Variants of a nanobody against a Chloroflexota STAS/SEC14 domain-containing protein

The surface covered on the target, a STAS/SEC14 domain-containing protein from Chloroflexota, consisted of helices bearing aliphatic, polar and lysine side chains, with adjoining loops. All structures and binding outcomes here were computed by a prediction model, and none was measured.

Target sequence: MDRIRFEDYKGKKVLIEDFSQMRPGPEFLALIAAAQKMIASQPQKSVLAVLDATGASFNNEILAAMKDFTKANTPYVKAAAVTGINGLLQVALSSISKFSGRSFNAFPTREAALDWLVQQ

Starting nanobody: EVQLVESGGGLVQPGRSLTLSCAASGSPVSGNPMGWYRQAPGKQRELVAAIYDDEIIYADSVKGRFTISRDNAKNSIYLQMNSLRPEDTALYYCARFDLDKGPTAYWGQGTQVTVSS

Backbone model:
């Protein structure tokens, strides 16, 4: 199944960015690139996206790629939500937000994130 | 091997201040998320404050009262706790998330903070 896909959720088109259980390495970087390519194919300020990082591992290379990805996709994103970030990783999310100039909305579950997204 | 040693806990009266220290060995405190957790009796361990890069976050219950800081030269992080309240009573743990080795967290043994009249 494609990890990066559009789905209908309660009548809205939402982009699922499923980074769950990913480990640092070329596959993770390729997934980030695939997400960027798909988002960049959309009209400006049109994308409702949820990023699911549940169980994912990050290193400095992946975080740098995430910072660049977030900055590059900002013109296309109408609203973005994140789930699966907890504990100390929350401060890494804050670092990405500052670098990209974009606020993130974090949620405890994918469903909560999707419910928020479709009201934007 | 990363080792984290907390110090600075104790018994204090409400309204007073304490500074907790966490000395790290085995690798630098820079380049990885680090922070403080606490666990009160019968409660789950909760994040209090975290620092990474030049970003800091706090739990809502401590914002404005606690300050986390990092000293790379001493390979240490600190938690300045002001205006202490009885509900701040807990075992405080220093923690480090090792970004280069995946989602593994390293924990210290904890330092007790007790706020009581």
């Amino acid at each position: 199944m494609d990890r990066i896909r559009f789905e209908d959720y309660k009548g809205k088109k939402v982009l699922i960015e499923d980074f769950s259980q990913m480990r640092p390495g070329p596959e993770f970087l390729a997934l980030i690139a695939a997400a960027q390519k798909m988002i960049a194919s959309q009209p400006q300020k049109s994308v409702l996206a949820v990023l699911d990082a549940t169980g994912a591992s990050f290193n400095n290379e992946i975080l740098a790629a995430m910072k660049d990805f977030t900055k590059a996709n900002t013109p296309y994103v109408k609203a973005a939500a994140v789930t699966g970030i907890n504990g100390l990783l929350q401060v890494a999310l804050s670092s990405i937000s500052k670098f990209s100039g974009r606020s993130f909305n974090a949620f405890p579950t994918r469903e909560a994130a999707l419910d928020w997204l479709v009201q934007q | 091997e990363v080792q984290l040693v907390e110090s600075g806990g104790g018994l204090v009266q409400p309204g007073r201040s304490l500074t907790l220290s966490c000395a790290a060995s085995g690798s630098p405190v820079s380049g990885n998320p680090m922070g403080w957790y606490r666990q009160a009796p019968g409660k789950q361990r909760e994040l209090v404050a975290a620092i990474y890069d030049d970003e800091i976050i706090y739990a809502d219950s401590v914002k404005g009262r606690f300050t986390i800081s990092r000293d790379n030269a001493k390979n240490s992080i600190y938690l300045q706790m002001n205006s202490l309240r009885p509900e701040d009573t807990a075992l405080y743990y220093c923690a480090r998330f090792d970004l280069d080795k995946g989602p593994t967290a390293y924990w210290g043994q904890g330092t007790q903070v007790t706020v009581s009249s």

Numbering is sequential along each chain, not an antibody scheme. Every substitution was made in the nanobody, on the parent sequence, meaning the best design up to that point.

The F97Y variant, modelled with the target, appeared to be a much stronger binder. This CDR3 ring still lay against target L88 and L89, while the added hydroxyl allowed a hydrogen bond to the backbone of target F58. Binder L99 also gained a backbone hydrogen bond with target N60. Tyrosine probably suited the site by bridging a greasy helix and a polar loop edge. F97Y was carried forward.

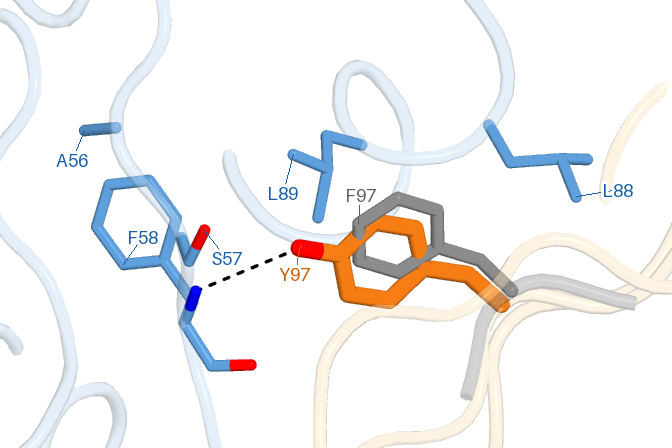
F97Y beside target F58, L88 and L89, with the old side chain gray, the new one orange and target residues blue. Dashes in these pictures mark polar contacts in a single prediction; the discussion ignores those that don't recur across predictions.

The E55T/I57W variant was predicted to bind less avidly than the parent sequence. In CDR2, E55 had formed a salt bridge with target K98 and a hydrogen bond to S94. Threonine touched target V91, S94 and S95 but made neither bond, while tryptophan covered target Q90 and V91 as isoleucine had. The lost polar bonds were a plausible cause, although the substitutions were not separated.

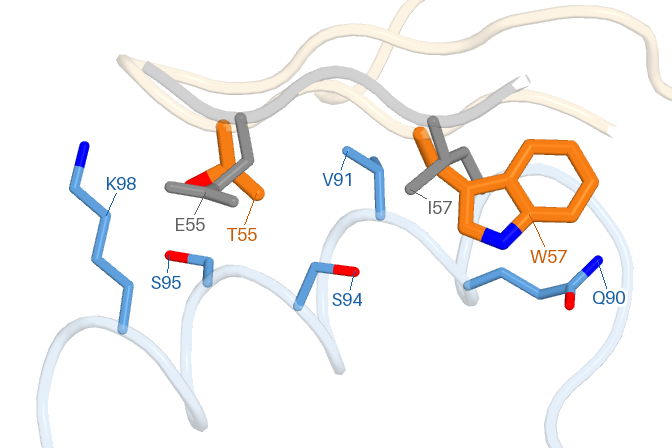
E55T/I57W with target Q90, V91, S94, S95 and K98.

I counted L99F as a loss for predicted binding. In CDR3, phenylalanine kept leucine's contacts with target F58, N59 and L63 and reached L89, but the backbone hydrogen bond with target N60 disappeared. The extra hydrophobic contact apparently did not repay that loss.

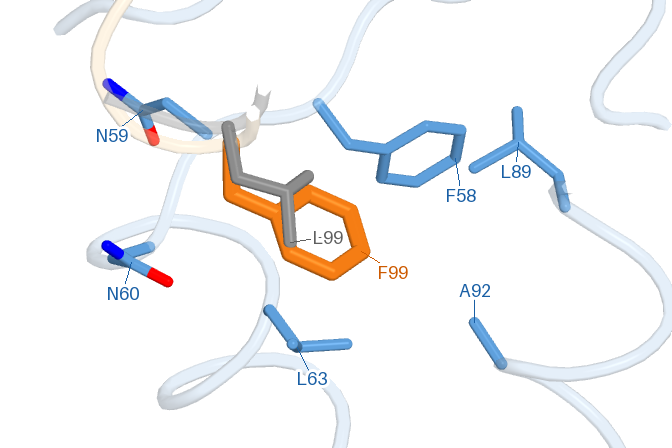
L99F with target F58, N59, N60, L63 and L89.

The Y52I variant was expected to lose affinity. The CDR2 tyrosine had spanned target L63, V91, A92 and S95, whereas isoleucine reached only V91. A shorter, branched side chain seemed unable to replace a ring lying across two helices.

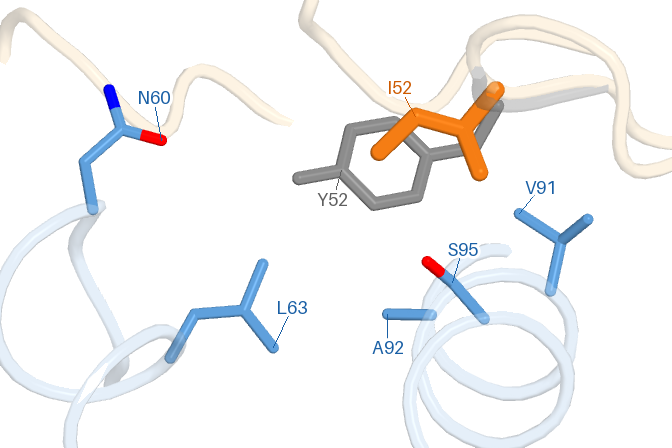
Y52I with target L63, V91, A92 and S95.

For E55G/L99F, computed affinity went down. Glycine gave up the glutamate's bonds to target S94 and K98, although binder D54 gained a backbone hydrogen bond to that lysine. Binder F99 again lacked the backbone bond with target N60, and hydrogen bonds from binder Y97 to target F58 and binder D100 to target N60 also vanished. Either substitution could have contributed.

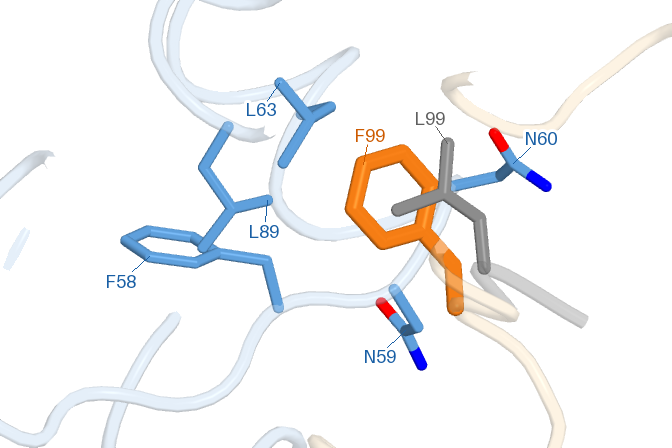
L99F, from E55G/L99F, with target F58, N59, N60, L63 and L89.

In the model, Y97V/L99H greatly weakened the interface. Valine retained only target L88, and histidine merely grazed the target loops. The pose shifted, and the CDR3 hydrogen bonds to target F58 and N60 were lost, suggesting that the original pair had helped hold the nanobody in place.

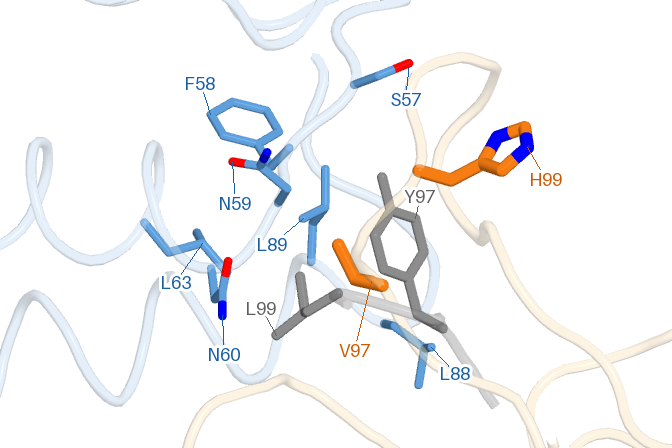
Y97V/L99H with target F58, N59, N60, L88 and L89.

The A50V variant looked like a much weaker binder in the modelled complex. The CDR2 alanine had rested on target V91, and valine touched L88 as well. However, binder Y52 lost contact with target L63 and S95. I inferred that added bulk in a tight space disturbed the seating of the nearby ring.

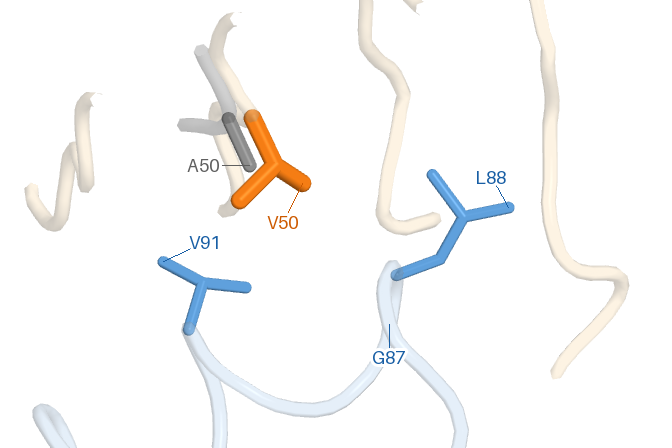
A50V with target G87, L88 and V91.

The P28I/P103G variant was predicted to bind about as well as the parent sequence, which was retained. Position 28 in CDR1 had no consistent target contact with either side chain. In CDR3, proline's contact with target S57 gave way to a backbone hydrogen bond between glycine and target F58, possibly an even trade.

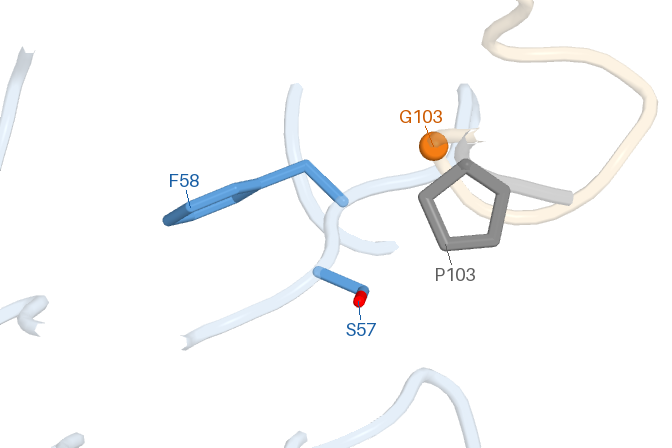
P103G, from P28I/P103G, with target S57 and F58.

I counted D53K/L99P as a large loss for predicted binding. The model could not place this variant reliably, so no new contacts could explain the result. On chemical grounds, lysine in CDR2 might have repelled nearby target K67, and proline, which lacks an amide hydrogen, might have disrupted the backbone pairing with target N60.

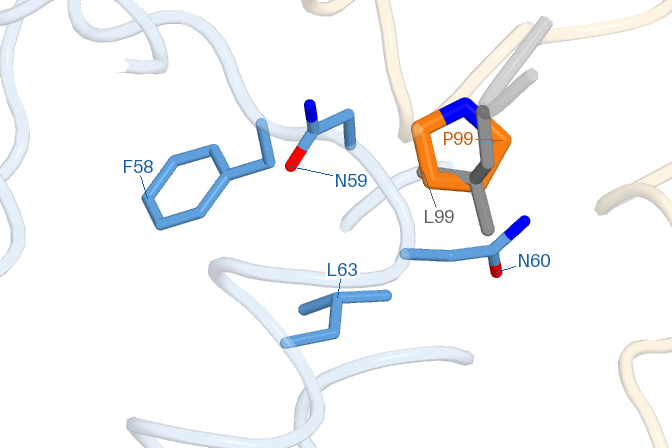
L99P, from D53K/L99P, laid onto the parent pose beside target F58, N59, N60 and L63.

The Y97N variant was expected to lose a great deal of affinity. Asparagine kept contact with target L88 but lost L89 and the bond to the F58 backbone. Polarity alone seemed insufficient without the reach and hydrophobic face of the ring.

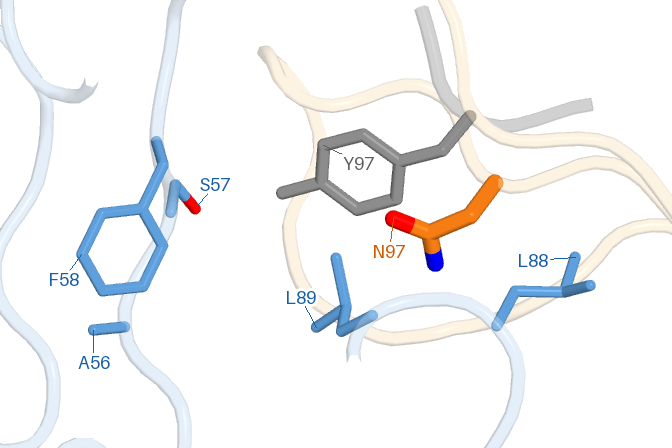
Y97N with target F58, L88 and L89.

For I56T, computed affinity stayed about level, and the parent sequence was kept. Both side chains at this CDR2 position only brushed target V91, so the change in polarity probably had little to act on.

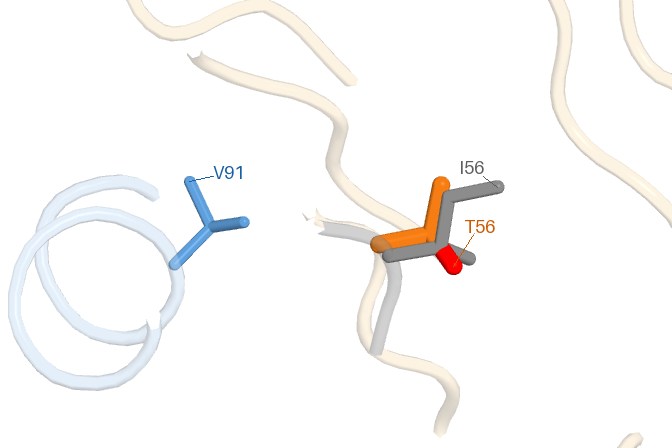
I56T with target V91.

According to the model, A50T/I57L weakened the interface. Both CDR2 positions kept their partners, target V91 for threonine and Q90 and V91 for leucine. Binder E55, however, lost its hydrogen bond to target S94 and its packing against K98. The altered shapes may have nudged the loop, but neither substitution could be singled out.

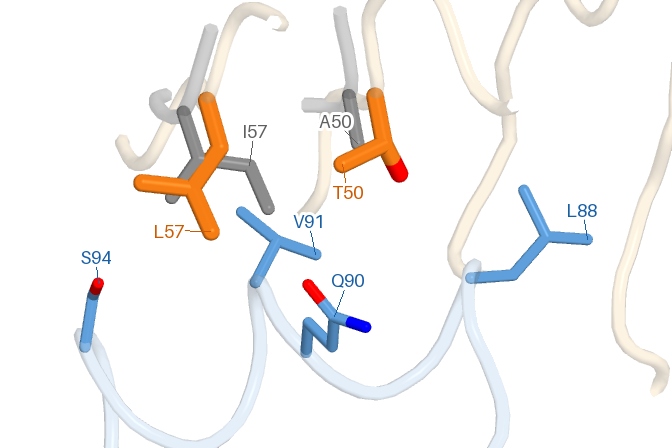
A50T/I57L with target L88, Q90, V91 and S94.

The M34F/Y52A variant, modelled in complex, seemed a far weaker binder. Position 34 in CDR1 remained at the fringe of target L88, and binder P33 lost contact with that leucine. Alanine at 52 touched only target V91. The result agreed with Y52I in suggesting a need for the ring, though M34F may have added to the damage.

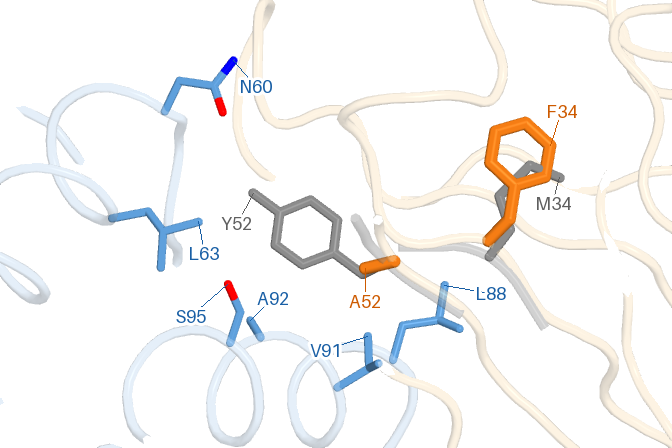
M34F/Y52A with target L63, L88, V91, A92 and S95.

The D53E/P103G variant was predicted to bind more avidly than the parent sequence. Binder D53 had bonded to target K67 and S95 in the starting design but scarcely reached them in the parent. Glutamate, one methylene longer, formed a salt bridge with K67 and a hydrogen bond to S95. Binder G103 again paired with the target F58 backbone. Since P103G had been about neutral alongside P28I, glutamate's reach was a plausible explanation, but it was never tested alone. Both substitutions were carried forward.

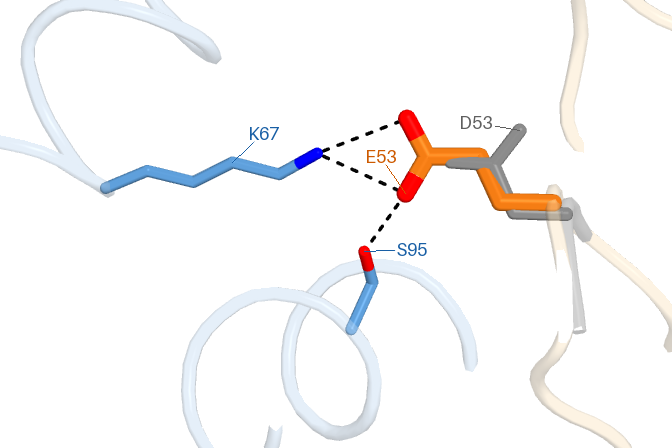
D53E, from D53E/P103G, with target K67 and S95.

I counted G31D/Y52F as a gain for predicted binding. Position 31 in CDR1 only skimmed target N60 before and after. Phenylalanine kept tyrosine's contacts with target L63, V91, A92 and S95, so the hydroxyl appeared dispensable, while binder L99 lost contact with target L63. These contacts did not explain the improvement. Both substitutions entered the parent sequence.

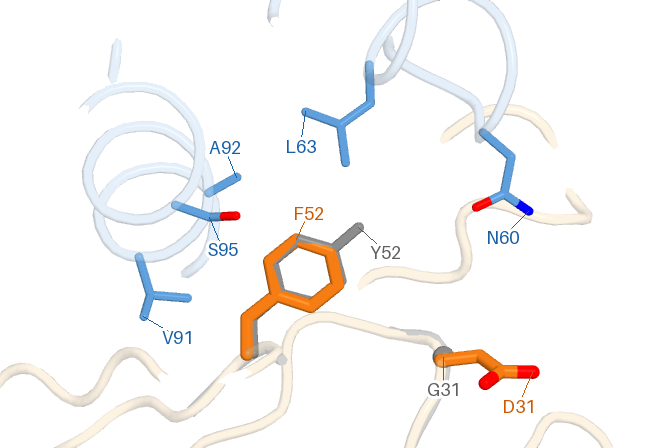
G31D/Y52F with target N60, L63, V91, A92 and S95.

The L99P/G102P variant was expected to lose affinity. In CDR3, P99 kept target N59 but lost its contact and backbone bond with N60, while P102 met target R23. Binder D100 also lost its bond to target N60, and binder F52 and Y97 no longer packed against target S95 and F58, respectively. The prolines probably constrained the loop to a less suitable shape.

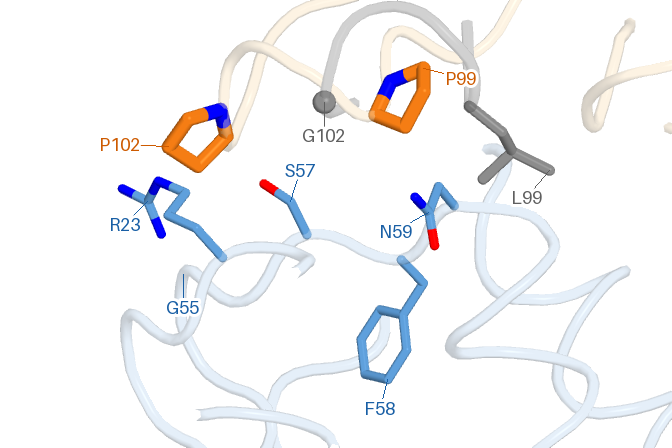
L99P/G102P, with the parent laid onto the new pose, beside target R23, S57, F58 and N59.

The best design overall carried G31D/Y52F/D53E/F97Y/P103G. It was predicted to bind far better than the starting nanobody, and its interface was modelled with confidence.

Final nanobody: EVQLVESGGGLVQPGRSLTLSCAASGSPVSDNPMGWYRQAPGKQRELVAAIFEDEIIYADSVKGRFTISRDNAKNSIYLQMNSLRPEDTALYYCARYDLDKGGTAYWGQGTQVTVSS

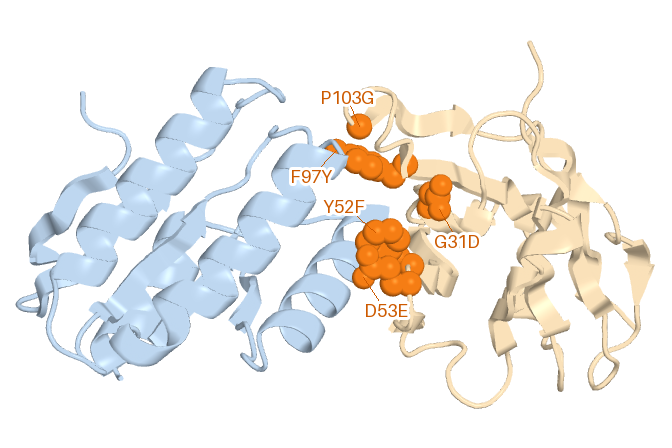
The whole final complex, with the target pale blue, the binder pale orange and side chains that differ from the start as orange spheres.

The predictions favored a binder with two aromatic anchors on this target's hydrophobic helices. Position 97 did best as tyrosine, which covered target L88 and L89 while bonding to the F58 backbone. Position 52 did best with a ring across target L63, V91, A92 and S95, and phenylalanine sufficed. A small alanine at 50 suited the close approach to target V91. Framework Y37, never varied, bonded to the backbone of target L88.

Around that core, the favored design had acidic CDR2 side chains, with E53 reaching target K67, and D54 and E55 pairing with target K98. Its CDR3 followed the target backbone, L99 bonding with N60 and G103 with F58, while binder D100 added a bond to target N60. The predictions argued against removing either ring, enlarging position 50, or putting phenylalanine at 99. On the weaker evidence of paired substitutions, they also disfavored shortening E55, lysine at 53, and proline or histidine at 99.